The target is a WXG100 family type VII secretion target from Micrococcales.

Target sequence: MSNVLGMDIAAARDLVRVMNVDADSITQITSRLTQQLQSTPWYGPDAQRFNADWTGQYVPALQRVVEALQANAAALAQQADDQETASS

Starting minibinder sequence: QNEEIAEDLEEYAEGVAEIIDAMFKLIEPVEKSGDDPEAAEKLIKKLRAAAKLLKKVYEEILEAAKAQ

Folding the sequences together gives this model.
């Protein structure tokens, strides 16, 4: 019932939590893999190409997803707070 | 609002999926390339683990988009 009608404040706050957890997960995965690439003796043209793409393209793309998740989580949290205030 | 959030989440999920695909394409070159097979094996395990975790994140974002 509550998950299909208007804003379900509890469901919205659950989504906020999920988005923030997922943003943190992406950040940790990105950091760990960057560290492993730096510490792995993997050489040659394929290694050079992937390392360039990883640092120049994929990391920034993942960081934009992280920032977008965090921004959407913050906006939704504000909407949930506003809705709760309007309802009290 | 909910429609706008759903569209945004779908875009984010697509971005994550593209990165996952790129990571899987890396496994074969790493497997064939190393001076140090033990270090290469560790990197491959980390790539597979990272891709699996990103896939779970992708699925959660996509499910959240569909629930909106």
């Amino acid at each position: 019932m509550s998950n299909v009608l208007g804003m379900d404040i509890a469901a919205a706050r659950d989504l906020v939590r999920v988005m923030n957890v997922d943003a943190d997960s992406i950040t940790q995965i990105t950091s760990r893999l960057t560290q492993q690439l730096q510490s792995t003796p993997w050489y040659g043209p394929d290694a050079q190409r992937f390392n360039a793409d990883w640092t120049g393209q994929y990391v920034p793309a993942l960081q934009r997803v992280v920032e977008a998740l965090q921004a959407n989580a913050a906006a939704l949290a504000q909407q949930a707070d506003d809705q709760e205030t309007a309802s009290s | 609002q909910n429609e706008e959030i759903a569209e945004d989440l779908e875009e984010y999920a697509e971005g994550v999926a593209e990165i996952i695909d790129a990571m899987f394409k890396l496994i074969e070159p790493v497997e064939k390339s190393g001076d140090d097979p033990e270090a290469a094996e560790k990197l491959i395990k980390k790539l597979r683990a990272a891709a699996k975790l990103l896939k779970k994140v992708y699925e959660e974002i996509l499910e959240a988009a569909k629930a909106q």

All structures here are generated by modelling, and all effects on binding are predicted from them rather than measured.

Step 1 changes lysine 46 to arginine and leucine 47 to glutamine in the binder's second helix, where the original residues rest against target Gln36 and Leu33, respectively. Once these changes are made, the binder is predicted to bind far more loosely, and the starting design remains the incumbent. The variant cannot be placed reliably on the target. A polar amide may be a poor partner for Leu33, although the two changes cannot be separated.

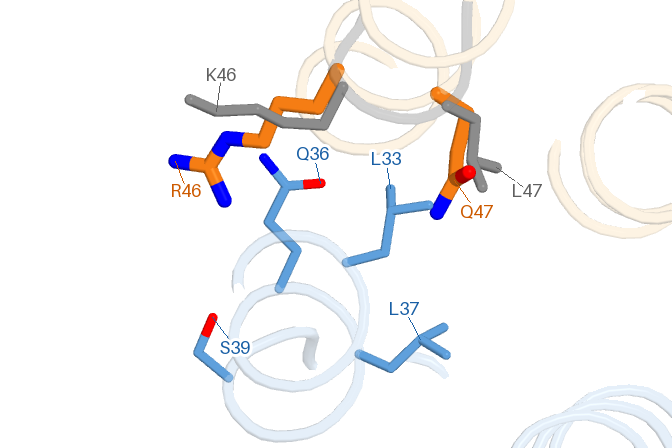
Lysine 46 to arginine and leucine 47 to glutamine, with old side chains in gray, new ones in orange, and target Leu33, Gln36, Leu37 and Ser39 in blue. Here and below, any dashes link polar atoms that lie close in one sampled model; a bond that most other predictions lack is treated as absent in the text.

Step 2 changes leucine 43 to isoleucine and alanine 49 to arginine, also in the second helix. Leu43 contacts target Leu37 and Thr40, while Ala49 has no consistent partner. Given both changes, the binder is predicted to bind better, and this variant becomes the incumbent. Ile43 keeps both contacts and adds target Trp42, and binder Ala50 meets Leu33, though contacts with target Pro41 and Tyr43 lapse. Since Arg49 lies near the similarly charged target Arg32, isoleucine's hydrophobic fit is the more plausible, but unproven, explanation.

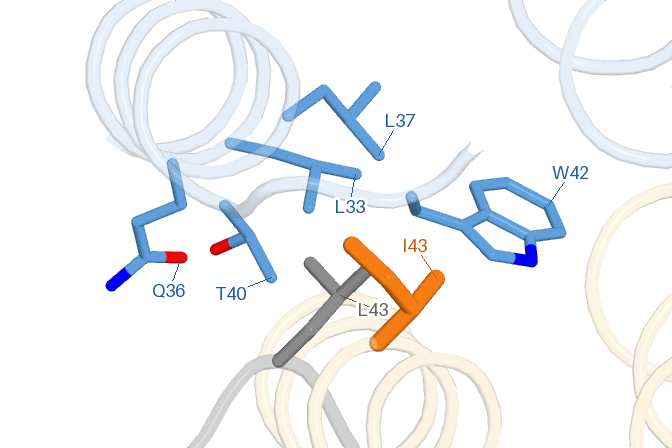
Leucine 43 to isoleucine, beside target Leu37, Thr40 and Trp42.

Step 3 changes alanine 22 to leucine in the first helix and alanine 40 to aspartate in the second. Ala22 lies against target Tyr58, and Ala40 grazes Trp42. What the pair produces is much weaker predicted binding. Both positions keep their partners, but binder Val30 leaves target Trp42 and binder Ser33 loses a hydrogen bond to Asp46. Extra bulk or a charge beside the tryptophan may unsettle this end of the interface.

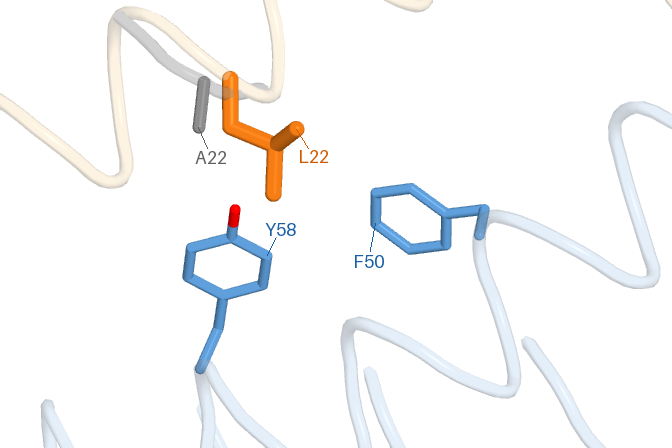
Alanine 22 to leucine, with target Phe50 and Tyr58.

Step 4 changes isoleucine 19 to valine in the first helix and alanine 64 to phenylalanine in the second. Ile19 contacts target Tyr58 and Leu62, whereas Ala64 only brushes Leu15. With both installed, the binder is expected to prove inferior. Phe64 reaches target Ala11, Ala12, Leu15 and Leu76, but the binder shifts, Val19 makes only marginal contact, and binder Tyr12 loses its hydrogen bond to Asn72. The large ring may gain its contacts by displacing others.

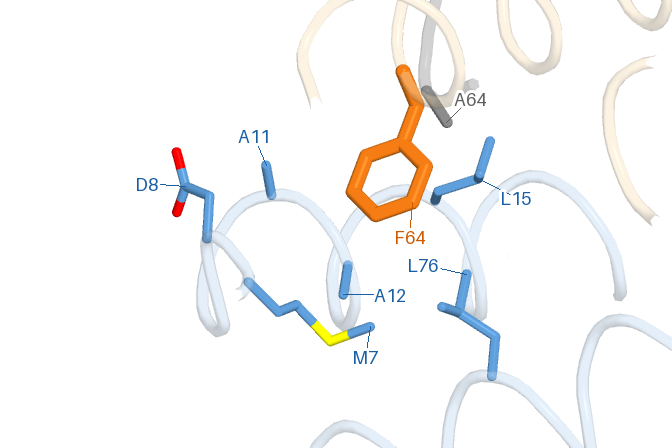
Alanine 64 to phenylalanine near target Ala11, Ala12, Leu15 and Leu76, with the old binder superimposed on the new pose.

Step 5 changes alanine 40 to leucine and valine 57 to isoleucine in the second helix. Ala40 skims target Trp42, and Val57 sits against Asp22 and Ile26. In the model, this variant performs far worse than the incumbent. No dependable bound arrangement emerges, so crowding by the larger side chains is only a conjecture.

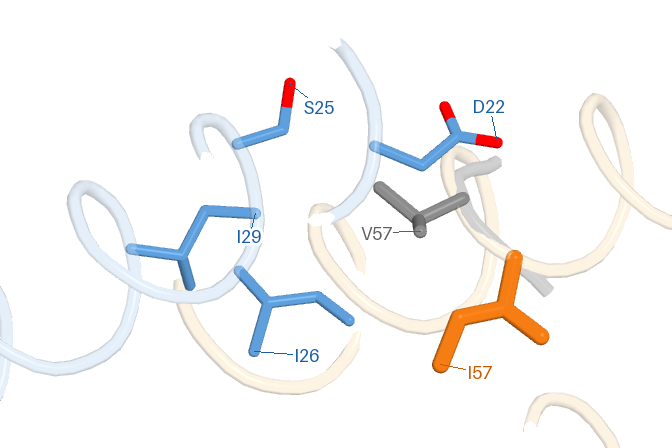
Valine 57 to isoleucine near target Asp22 and Ile26, with the variant superimposed on the earlier pose.

Step 6 changes glycine 15 to threonine and isoleucine 19 to valine in the first helix. Gly15 has no stable contact, while Ile19 touches target Tyr58 and Leu62. The variant binds better, according to the prediction, and becomes the incumbent. Thr15 meets target Ala61 and Val65, Val19 retains both partners, and binder Tyr12 gains Val65. Threonine plausibly fills space that glycine leaves empty. Valine also appears in step 4, so its own contribution is uncertain.

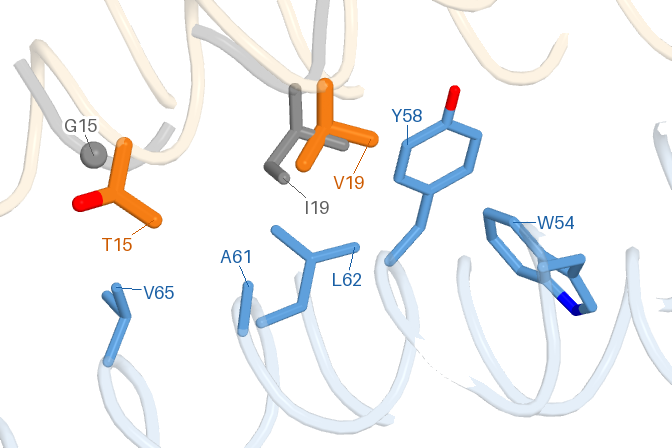
Glycine 15 to threonine and isoleucine 19 to valine, facing target Tyr58, Ala61, Leu62 and Val65.

Step 7 changes methionine 23 to leucine in the first helix and returns isoleucine 43 to leucine. Met23 contacts target Phe50, and Ile43 contacts Thr40 and Trp42. Once these changes are in place, the modelled binder holds the target much more loosely. Leu23 touches target Leu33 instead, Leu43 adds Leu37, and binder Leu47 also parts from Phe50. Lost packing around that aromatic ring may outweigh the gains, suggesting that shape matters even among similar hydrophobic residues.

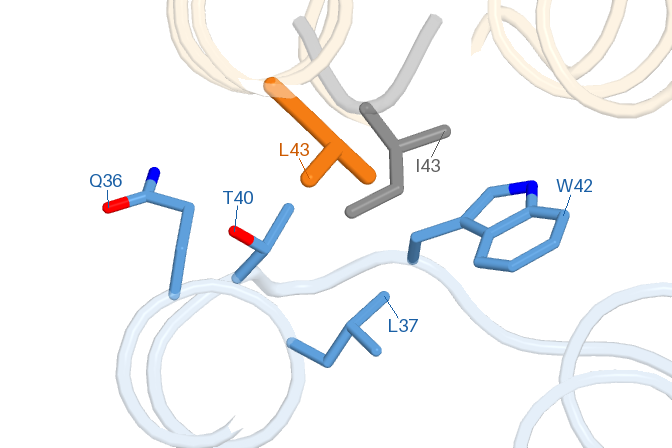
Isoleucine 43 to leucine, beside target Leu37, Thr40 and Trp42.

Step 8 changes lysine 42 to glutamate and alanine 50 to serine in the second helix. Lys42 scarcely reaches target Thr40, and Ala50 rests on Leu33. Given this pair, the binder is expected to bind about the same, and the incumbent stays. Both new residues keep the old contacts. Position 42 is probably peripheral enough to accept a charge reversal, and serine small enough to stand in for alanine.

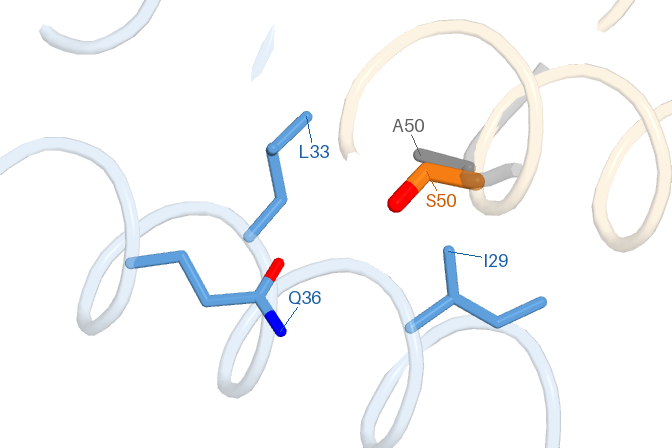
Alanine 50 to serine, with target Ile29, Leu33 and Gln36.

Step 9 changes alanine 39 to threonine and arginine 49 to tryptophan in the second helix. Ala39 grazes target Pro41, and Arg49 lies near Arg32. The result is weaker predicted binding. Thr39 contacts target Trp42 and Trp49 lies against Arg32, but binder Val30 loses Asp46 and binder Leu47 loses Leu33. The added bulk may cost more in neighbouring packing than is gained by removing a charge repulsion.

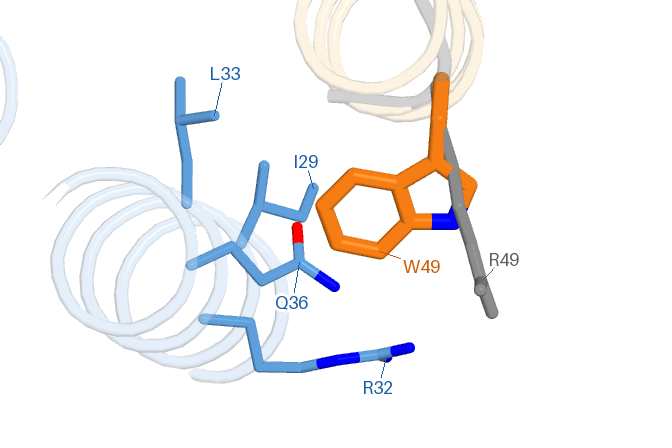
Arginine 49 to tryptophan, near target Arg32 and Leu33.

Step 10 changes alanine 64 to methionine, late in the second helix, and glutamine 68 to valine, at the binder's C terminus. Ala64 brushes target Leu15 and Val18, and Gln68 brushes Leu15. With these installed, the design is predicted to be an inferior binder. Met64 engages target Leu15, Val18 and Met19, and Val68 engages Met7 and Leu15, while binder Ile61 leaves Asp22. These mostly expanded contacts do not readily explain the decline.

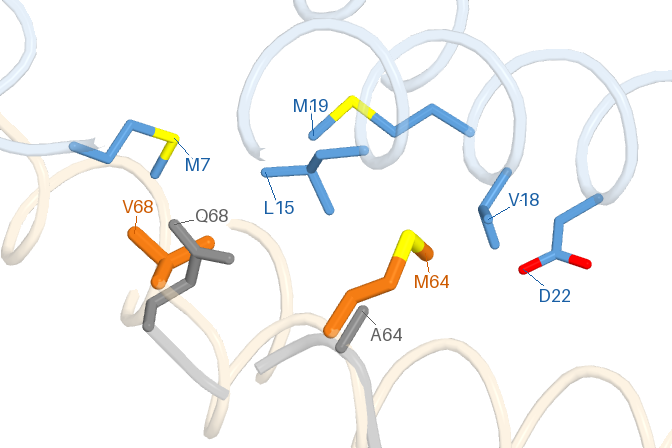
Alanine 64 to methionine and glutamine 68 to valine, with target Met7, Leu15, Val18 and Met19.

Step 11 changes leucine 9 to lysine in the first helix and isoleucine 43 to proline in the second. Leu9 contacts target Met19, and Ile43 contacts Thr40 and Trp42. Against the target, the variant's computed performance falls far below the incumbent's. Its binding position is unresolved. Proline probably disrupts the helix, and lysine brings charge to a hydrophobic contact, so either could be responsible.

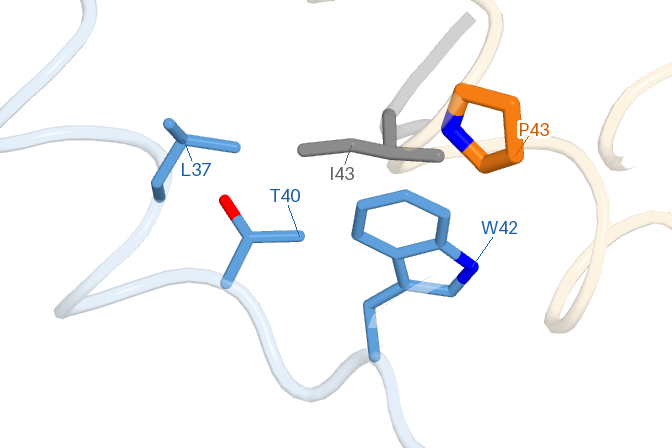
Isoleucine 43 to proline near target Leu37, Thr40 and Trp42, with the variant overlaid on the earlier pose.

Step 12 changes tyrosine 12 to serine in the first helix and glutamine 68 to asparagine. Tyr12 covers target Val65, Ala68 and Leu69 and hydrogen bonds to Asn72, while binder Gln68 lightly touches Leu15. The variant binds worse, by prediction. Ser12 keeps only Val65, and Asn68 settles against Leu15. Losing both the ring's packing and its hydrogen bond is a plausible cause, though the terminal change may contribute.

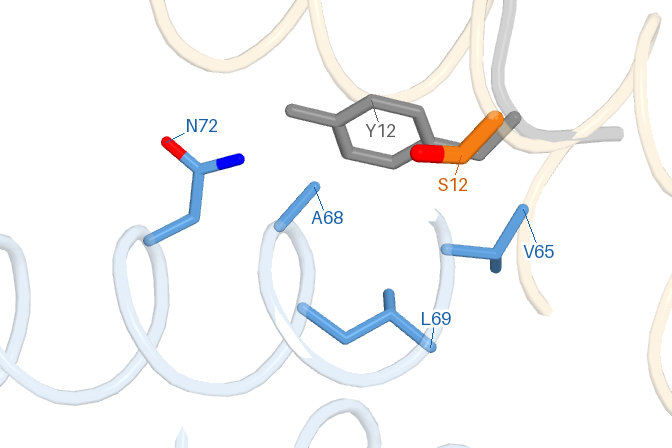
Tyrosine 12 to serine, facing target Val65, Ala68, Leu69 and Asn72.

Step 13 changes tyrosine 12 to tryptophan and isoleucine 43 to alanine. Tyr12 spans the target patch from Val65 to Asn72, and Ile43 meets Thr40 and Trp42. Once so altered, the binder is expected to bind far more loosely. Trp12 covers the same patch without the hydrogen bond, Ala43 retains only Trp42, and the binder moves on the target. The missing bond and the reduced bulk at position 43 may both matter.

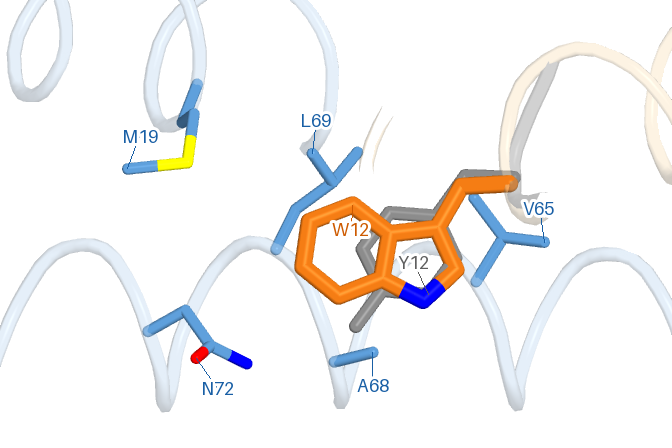
Tyrosine 12 to tryptophan, with target Val65, Ala68, Leu69 and Asn72.

Step 14 changes glutamate 60 to arginine and isoleucine 61 to arginine in the second helix. Glu60 lies near the likewise negative target Asp22, which Ile61 touches. Given both arginines, the binder is predicted to bind much worse. Modelling yields no trustworthy complex. Although positive charge should complement Asp22, replacing the hydrophobic Ile61 with a long charged residue may spoil the packing.

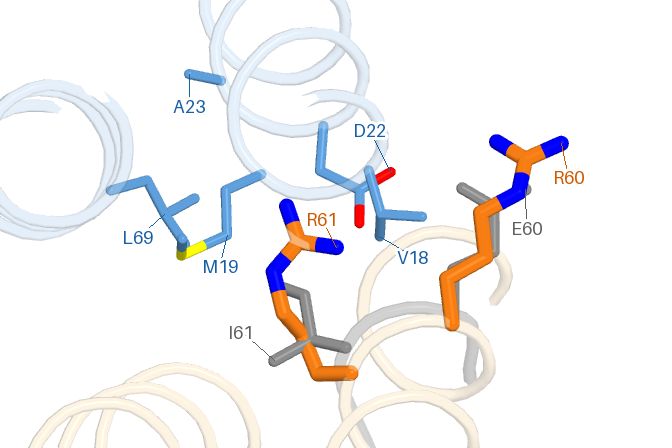
Glutamate 60 to arginine and isoleucine 61 to arginine near target Met19 and Asp22, with the variant overlaid on the earlier pose.

Step 15 changes leucine 26 to phenylalanine in the first helix and leucine 53 to threonine in the second. The leucines contact target Phe50 and Ile29, respectively. What these changes produce is weaker computed binding. Phe26 adds target Trp42 and Asp46, and Thr53 stays on Ile29, but binder Ala50 loses Leu33. The smaller, more polar threonine may cover Ile29 less well, or the ring may push the helices out of position.

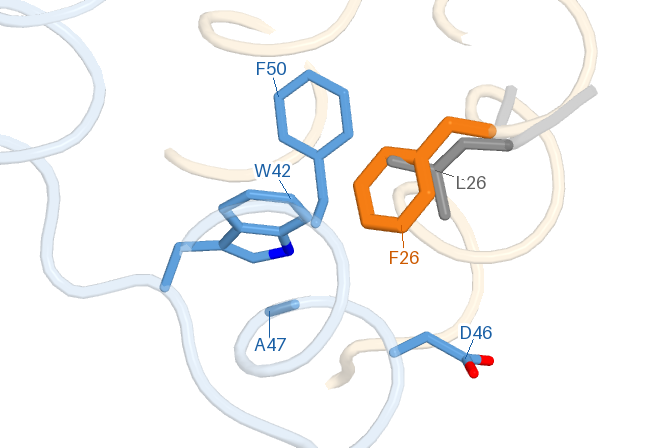
Leucine 26 to phenylalanine, among target Trp42, Asp46 and Phe50.

Step 16 changes valine 30 to tyrosine in the first helix and leucine 47 to methionine in the second. Val30 touches target Asp46, and Leu47 bridges Leu33 and Phe50. With both installed, the binder is predicted to prove inferior. Tyr30 adds target Trp42, whereas Met47 keeps only Phe50. Branched leucine may fill the space between its partners better than flexible methionine does.

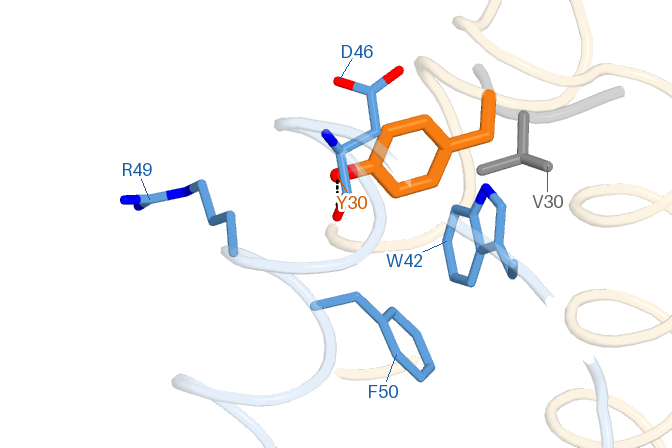
Valine 30 to tyrosine, beside target Trp42 and Asp46.

Step 17 changes aspartate 8 to serine and tyrosine 12 to alanine in the first helix. Asp8 just reaches target Asn72, to which Tyr12 hydrogen bonds while covering Val65, Ala68 and Leu69. In the model, the variant performs roughly on par with the incumbent, which is retained. Ala12 keeps only Val65, but Ser8 now hydrogen bonds to Asn72, and binder Asn2 to target Gln79. Binder Ile5 and Leu9 also meet Asn72. These gains may offset the missing tyrosine, unlike in step 12.

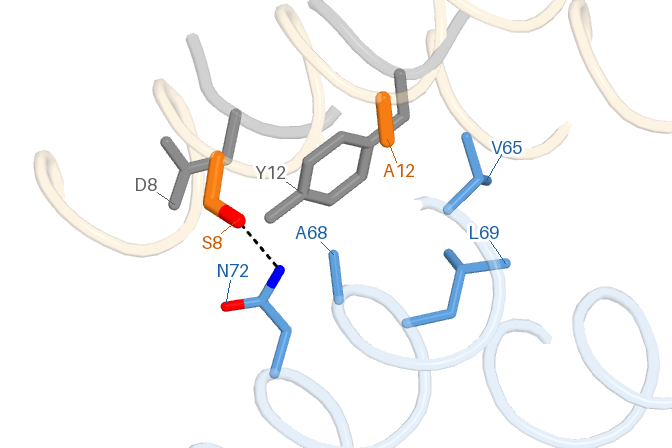
Aspartate 8 to serine and tyrosine 12 to alanine, facing target Val65, Ala68, Leu69 and Asn72.

Step 18 changes lysine 42 to isoleucine and alanine 50 to proline in the second helix. Lys42 skims target Thr40, and Ala50 contacts Leu33. The variant probably binds worse, the model suggests. Both positions keep their partners, but binder Leu47 loses target Phe50. Because the changes at these positions in step 8 are tolerated, helix distortion by proline is the likelier cause.

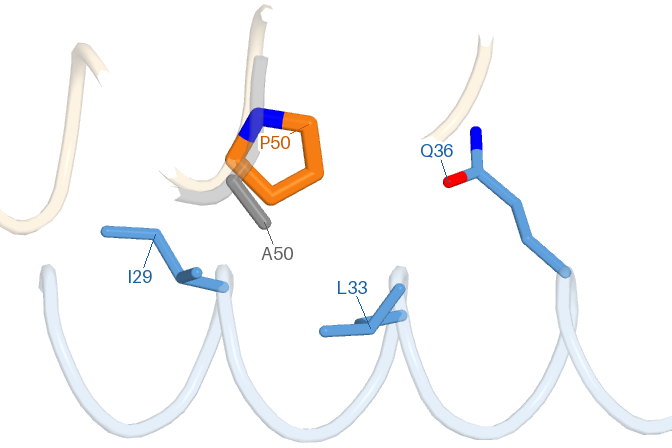
Alanine 50 to proline, with target Ile29, Leu33 and Gln36.

The best design overall is the incumbent from step 6, which carries glycine 15 to threonine, isoleucine 19 to valine, leucine 43 to isoleucine and alanine 49 to arginine. Its interface is modelled with confidence, and it is predicted to bind far better than the starting design.

Final sequence: QNEEIAEDLEEYAETVAEVIDAMFKLIEPVEKSGDDPEAAEKIIKKLRRAAKLLKKVYEEILEAAKAQ

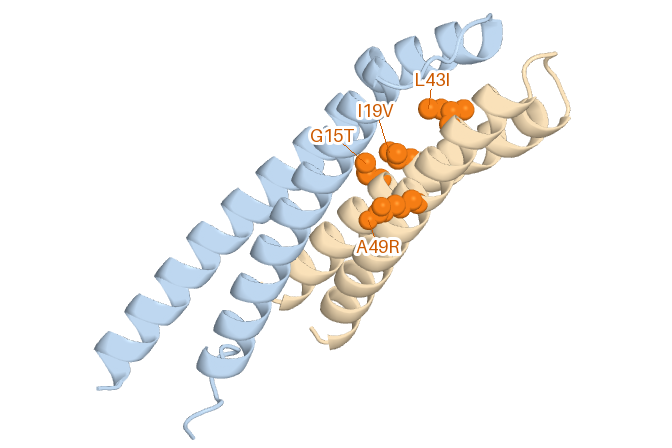
The final complex, with the target in pale blue, the binder in pale orange, and side chains that differ from the start as orange spheres.

For this target, the predictions favor two intact helices with a largely hydrophobic face of moderately sized side chains. On the binder's first helix, Leu9 meets target Met19, Thr15 and Val19 fit the patch from Tyr58 to Val65, and Met23 and Leu26 cover Phe50. Target Asn72 appears to want a hydrogen bond, supplied by binder Tyr12 or by Ser8 alongside Ala12. On the second helix, the preferred residues are isoleucine at 43 against target Thr40 and Trp42, leucine at 47 between Leu33 and Phe50, alanine or serine at 50, and aliphatic side chains at 53, 54, 57 and 61 along target Asp22 to Ile29.

The predictions disfavor proline within the second helix, polar or charged replacements at binder positions 9, 47, 53 and 61, and enlargement of the alanines at 22, 40 and 64. Each preference is inferred from paired changes. Neither adding contacts nor removing a like-charge pair ensures a predicted gain, and preserving the packing around target Leu33 and Phe50 appears to matter more.